The target is a LytR/AlgR family response regulator transcription factor from Bacteroidales.

Target sequence: MRKISCIAIDDEPIALLVIKRFCERKGNMELTSFCEPRIGLEEIVRTKPDLVFLDIEMNGLSGLDVAKALPEKCTLVFTTAHAKYALEGFNLDAVDFLHKPIAYERFERAVEKAILHIKANKNEITHDVIQDTIVVKQDYSSINIPISDIFYI

Starting binder sequence: SNLYEMLEKLYDLMEKYMSDDQLQPAMKKLYKLLKKKGSDDDDDDDDDKIFQSLYKYVDENFPENSDEFYDELKKIFYNNDDDDDDDDDD

Predicted starting complex, target first:
Amino acid sequence: MRKISCIAIDDEPIALLVIKRFCERKGNMELTSFCEPRIGLEEIVRTKPDLVFLDIEMNGLSGLDVAKALPEKCTLVFTTAHAKYALEGFNLDAVDFLHKPIAYERFERAVEKAILHIKANKNEITHDVIQDTIVVKQDYSSINIPISDIFYI
Amino acid sequence: SNLYEMLEKLYDLMEKYMSDDQLQPAMKKLYKLLKKKGSDDDDDDDDDKIFQSLYKYVDENFPENSDEFYDELKKIFYNNDDDDDDDDDD
């Protein structure tokens, strides 16, 4: 199984240590961590990791502002000490929210949701390639018919 | 770098004795306490107080493991030089 590339951004060093240890316990995850949100954002844009862990409350650039600048279809899990941010994260299409202190079981479930989201994005790409090569011979005179109900954009 | 390495070792050790909801706040507090010891003048007393607080927690809640914990904790706080040379405990 290929490793999942991950970036975590949190201005608290212990919060990053927790995520690191949980990634090591879960296995098949490769984590790079940043205490500075602007540096972390630049690295996300440059390397396009599979998964981002992002703290909401940070000095300087907030995690909500970082999330708005992420590439589309970036798989995102928020971390927060305050449950009030859950609605705002929903509006930003995060896959899950982890309330600090983070239970490992909750981290594990969030990663499992993230893996499904990552695979769904890959299946859309693979599905489109397969669908583009399918020619439905229908009818009457061997006319190629466009694939009419292809889910994809 | 020595502080972060010590914190990693402390995390791994204390994980055996604390749930995630206890461990994470404890580690944040330990980070703040250990970070403030930037002077050579007062480091030994603060380390000993932190050591004794962690040992007391484990001894009170997990007495059957306290000897093993003491040995592991001692390696983390004093493994650099203090423990190998002499038997200094009275």

However plausible they appear, the structures and binding effects described here are computed predictions, not measurements.

## Mutant 1: positions 4 and 8

With binder tyrosine 4 mutated to lysine and glutamate 8 to phenylalanine, the predicted association with the target deteriorates sharply. Both lie in the first helix. Tyr4 only grazes target Leu17 and Lys20, and Lys4 finds no stable partner. Phe8 rests against both target residues but cannot reproduce the salt bridge from Glu8 to Lys20. The lost charge pair probably matters, although either mutation could contribute.

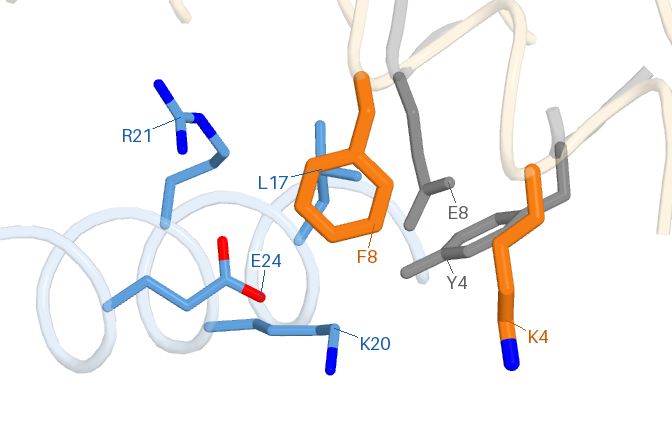
Tyrosine 4 to lysine and glutamate 8 to phenylalanine near target Leu17, Lys20, Arg21 and Glu24, with old side chains gray, new ones orange and target residues blue. In every panel, a dashed line is a polar contact in that particular model; a bond that most other predictions lack is treated as absent in the text.

## Mutant 2: position 11

In the tyrosine 11 to leucine mutant, the modelled interaction is greatly weakened. Leu11 retains this first-helix position's contacts with target Leu17 and Arg21 and adds Ile14, but the binder shifts. Despite new salt bridges elsewhere, its second helix loses contact with target Val18 and Phe22 and a hydrogen bond to the Tyr104 backbone. The larger tyrosine may help seat both helices.

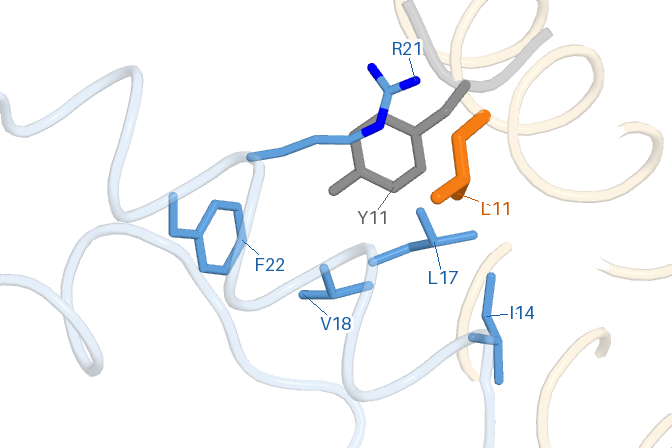
Tyrosine 11 to leucine, with target Ile14, Leu17, Val18, Arg21 and Phe22.

## Mutant 3: positions 12 and 20

Modelling suggests that, on mutating aspartate 12 to arginine and aspartate 20 to methionine, the binder loses much of its affinity. Asp12 pairs with target Arg21, whereas Arg12 reaches target Glu24 but brings positive charge close to Lys20 and Arg21. In the second helix, Met20 still touches target Phe22 but gives up the hydrogen bond to the Tyr104 backbone. Either change could be costly.

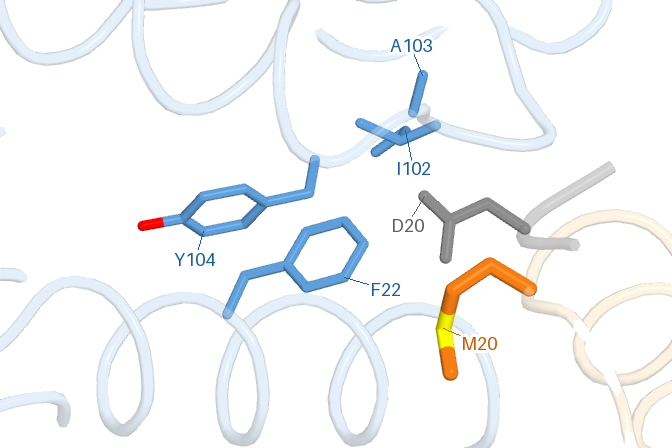
Aspartate 20 to methionine, with target Phe22, Ile102, Ala103 and Tyr104.

## Mutant 4: positions 7 and 12

Predicted binding after mutating leucine 7 to glutamate and aspartate 12 to glutamate is much weaker. Glu12 preserves the salt bridge to target Arg21. Glu7, however, abandons the first-helix contact that Leu7 makes with target Ile14 and only brushes Leu17. A charge beside these nonpolar residues is the likelier cause, though binder Glu8 also comes near the like-charged target Glu24.

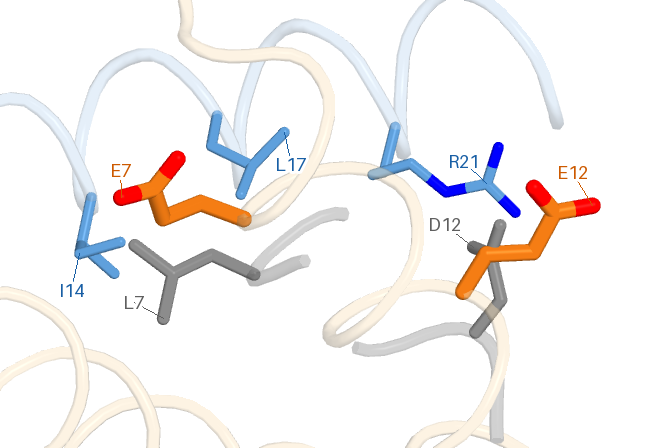
Leucine 7 to glutamate and aspartate 12 to glutamate, with target Ile14, Leu17 and Arg21.

## Mutant 5: position 8

On my reading of the prediction, glutamate 8 to glutamine is a loss for binding. Gln8 still lies against target Leu17, but its neutral amide cannot form the salt bridge to Lys20. Because the side chains are so similar in shape, the comparison points to the negative charge as the useful feature.

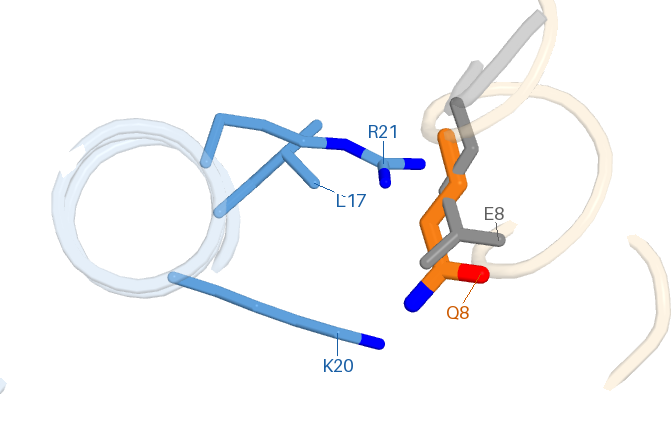
Glutamate 8 to glutamine, with target Leu17, Lys20 and Arg21.

## Mutant 6: position 7

With leucine 7 mutated to threonine, binding is expected to be reduced. Where Leu7 sits against target Ile14, Thr7 scarcely reaches Ile14 or Leu17. Threonine is probably too short and polar to cover this hydrophobic surface, and it is also less suited to a helix.

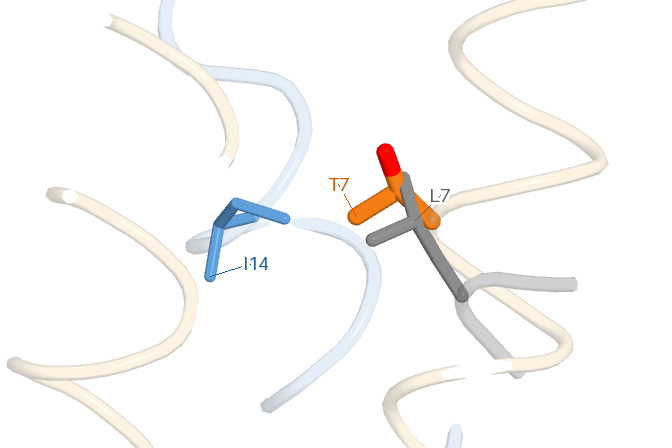
Leucine 7 to threonine, with target Ile14.

## Mutant 7: positions 4 and 8

With tyrosine 4 mutated to methionine and glutamate 8 to aspartate, the predicted association seems to hold. Met4 replaces a glancing contact with packing against target Pro13 and Leu17. Asp8 keeps the contact with Leu17 and the salt bridge to Lys20, and also pairs with target Arg21. The shorter acid appears tolerated, although opposing effects could cancel. The starting sequence remains the best design so far.

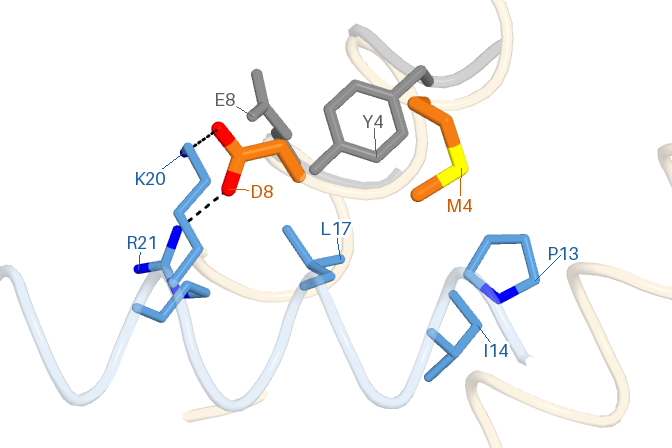
Tyrosine 4 to methionine and glutamate 8 to aspartate, with target Pro13, Ile14, Leu17, Lys20 and Arg21.

## Mutant 8: position 7

In the leucine 7 to methionine mutant, the modelled interaction is strengthened. Met7 contacts target Ile14, as Leu7 does, while binder Met27 loses its own contact there. Binder Tyr11 gains target Val18, but it also does so in several poorer mutants. The contacts thus leave the gain unexplained, though flexible methionine may fit Ile14 more comfortably. This becomes the best design so far.

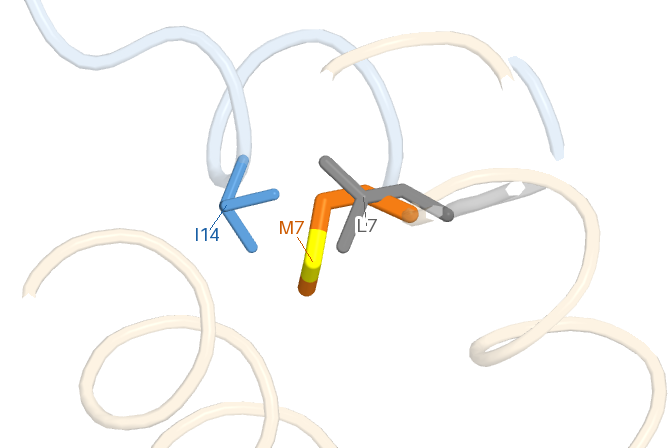
Leucine 7 to methionine, with target Ile14.

## Mutant 9: positions 4 and 43

Modelling suggests that, on mutating tyrosine 4 to methionine and aspartate 43 to glycine, the binder gains affinity. In the Met7 background, Tyr4 already rests on target Pro13, and Met4 does likewise. Position 43, in the third helix, has no lasting target contact with either residue, and a salt bridge from binder Glu15 to target Arg25 disappears. Nothing here accounts for the gain or singles out one mutation. Both join Met7 in the best design so far.

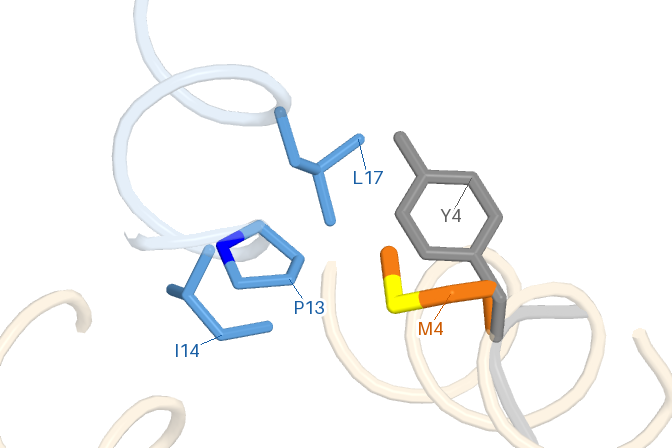
Tyrosine 4 to methionine, with target Pro13, Ile14 and Leu17.

## Mutant 10: positions 11 and 49

Computed binding after mutating tyrosine 11 to phenylalanine and lysine 49 to glutamate is weaker. Phe11 meets target Leu17, Val18 and Arg21 just as Tyr11 does, and position 49, in the third helix, stays out of the interface. The missing hydroxyl or the charge reversal could be responsible, but the contacts do not distinguish them.

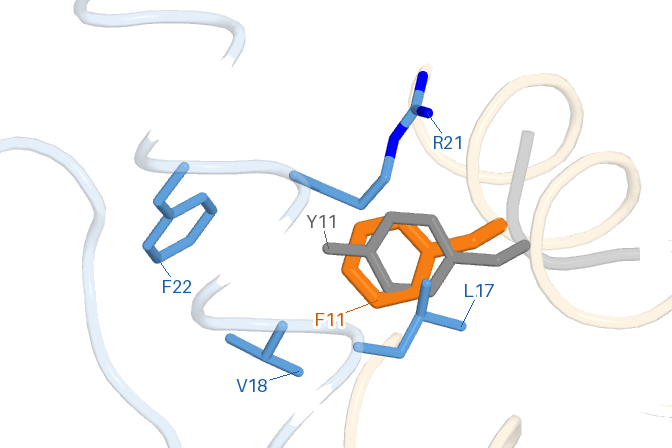
Tyrosine 11 to phenylalanine, with target Leu17, Val18, Arg21 and Phe22.

## Mutant 11: positions 14 and 21

I read the pairing of methionine 14 to phenylalanine with aspartate 21 to glutamate as a predicted loss for binding. In the second helix, Asp21 hardly reaches target Pro101, whereas Glu21 lies against both Pro101 and Ala103. Binder Asp20 meanwhile loses target Ala103 and pairs with Arg25. Neither Met14 nor Phe14 engages the target, so the ring might act by disturbing the binder's own packing.

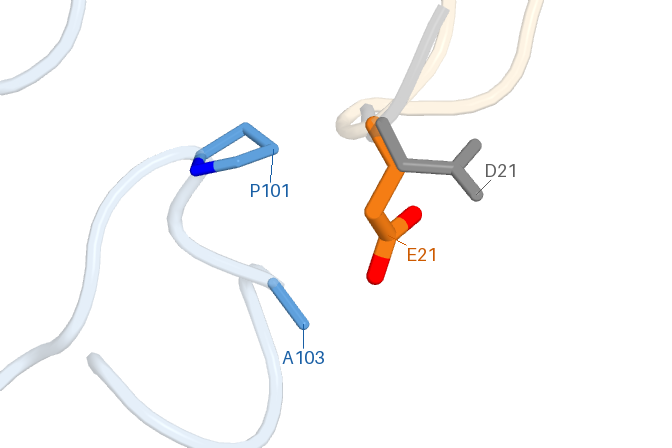
Aspartate 21 to glutamate, with target Pro101 and Ala103.

## Mutant 12: positions 64 and 74

With glutamate 64 mutated to lysine and lysine 74 to arginine, modelled binding is reduced. Both positions lie in the fourth helix and make no stable target contact before or after. Binder Met4 even gains a contact with target Leu17, so the interface offers no explanation.

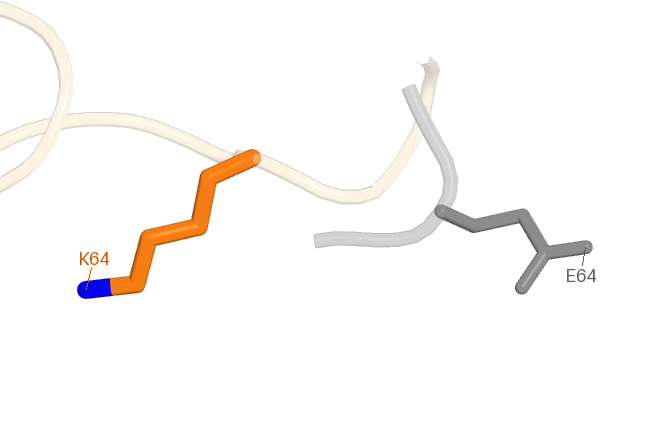
Glutamate 64 to lysine, with the old binder overlaid on the new pose and no target residue near enough to draw.

## Mutant 13: position 21

With aspartate 21 to glutamate alone, the predicted association seems to hold. The longer side chain settles against target Pro101, and binder Gln24 gains packing with target Ile102, without evident benefit. The mutation is not retained. Its neutrality suggests that the loss in mutant 11 comes from Phe14, alone or in combination.

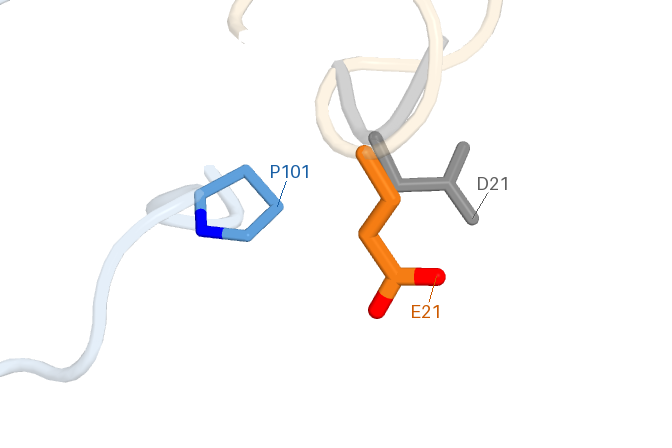
Aspartate 21 to glutamate, with target Pro101.

## Mutant 14: position 11

In the single tyrosine 11 to phenylalanine mutant, the modelled interaction is weakened. The ring still contacts target Leu17, Val18 and Arg21. Binder Glu8 loses the salt bridge to Arg21 that it has in the best design so far, while binder Glu15 gains one to target Arg25. The hydroxyl apparently matters, perhaps because a polar tip suits the neighborhood of Arg21. Its removal could also account for mutant 10.

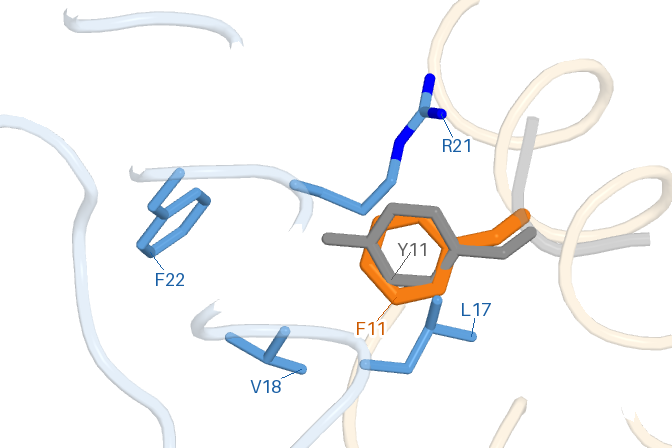
Tyrosine 11 to phenylalanine, with target Leu17, Val18, Arg21 and Phe22.

## Mutant 15: position 8

Modelling suggests that, on mutating glutamate 8 to serine, the binder loses affinity. Glu8 lies across target Leu17 and pairs with Lys20 and Arg21, whereas small, neutral Ser8 forms no salt bridge and only skims Leu17. As with glutamine, the result implies a need for an acid facing this basic patch.

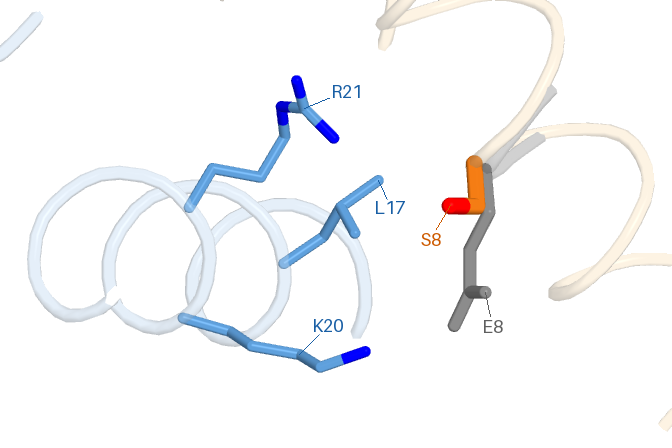
Glutamate 8 to serine, with target Leu17, Lys20 and Arg21.

## Mutant 16: positions 11 and 81

Predicted binding after mutating tyrosine 11 to phenylalanine and aspartate 81 to arginine is far weaker. Phe11 again keeps its neighbors, and binder Glu8 again loses its salt bridge to target Arg21. The drop exceeds that for Phe11 alone, which implicates Arg81. However, this loop position has no steady contact with the target as either residue, leaving the extra cost unexplained.

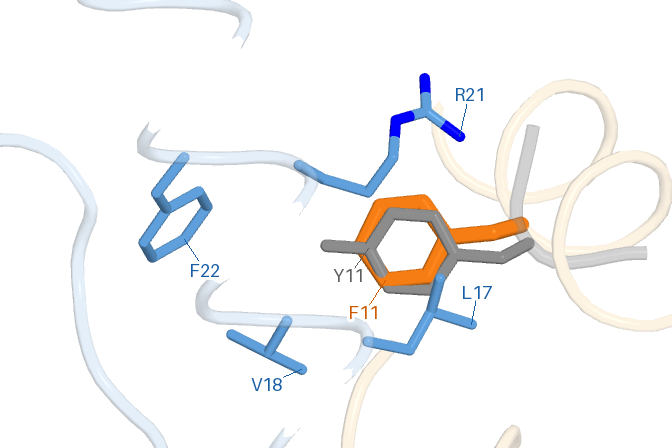
Tyrosine 11 to phenylalanine, with target Leu17, Val18, Arg21 and Phe22.

## Mutant 17: position 41

As I read the prediction, aspartate 41 to asparagine makes little difference to binding. Neither side chain engages the target from this binder loop, so the charge seems dispensable. The mutation is not carried forward.

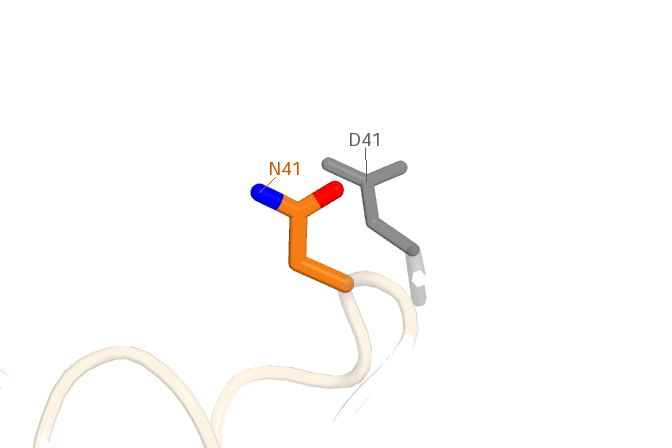
Aspartate 41 to asparagine, with no target residue near enough to draw.

## What the predictions favor

The best design overall is mutant 9, which carries leucine 7 to methionine, tyrosine 4 to methionine and aspartate 43 to glycine. Its interface is confidently modelled, and it is predicted to bind better than the starting design.

Final binder sequence: SNLMEMMEKLYDLMEKYMSDDQLQPAMKKLYKLLKKKGSDDDGDDDDDKIFQSLYKYVDENFPENSDEFYDELKKIFYNNDDDDDDDDDD

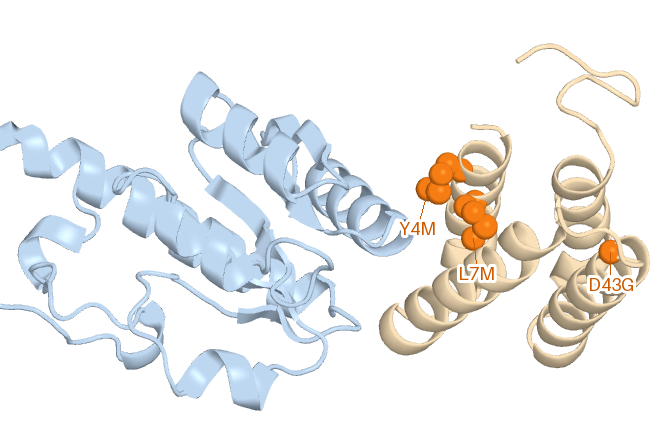
The final complex, with the target pale blue, the binder pale orange and side chains that differ from the start as orange spheres.

The predictions favor a first helix that covers the target's nonpolar surface and complements the basic residues beside it. Binder position 7 needs a sizeable hydrophobic side chain against target Ile14, with methionine preferred. Methionine also suits position 4, against target Pro13, although its effect is not isolated. Position 11 favors tyrosine over target Leu17, Val18 and Arg21. Position 8 favors an acid facing target Lys20 and Arg21, and Asp12 pairs with Arg21 as well.

In the second helix, binder Asp20 and Gln24 hydrogen-bond to the backbone of target Tyr104 and Ile102, respectively. Binder Pro25 rests on target Pro101, Lys28 pairs with target Glu12, and Tyr31 covers target Pro13 and Ile14. None of these positions is tested singly, so keeping them is a cautious choice.

The predictions argue against short polar or charged residues at position 7, neutral residues at position 8, and leucine or phenylalanine at position 11. Less certainly, since the evidence comes from paired mutations, they disfavor positive charge at position 12, loss of the hydrogen bond at position 20, an aromatic ring at position 14, and charge reversals away from the interface.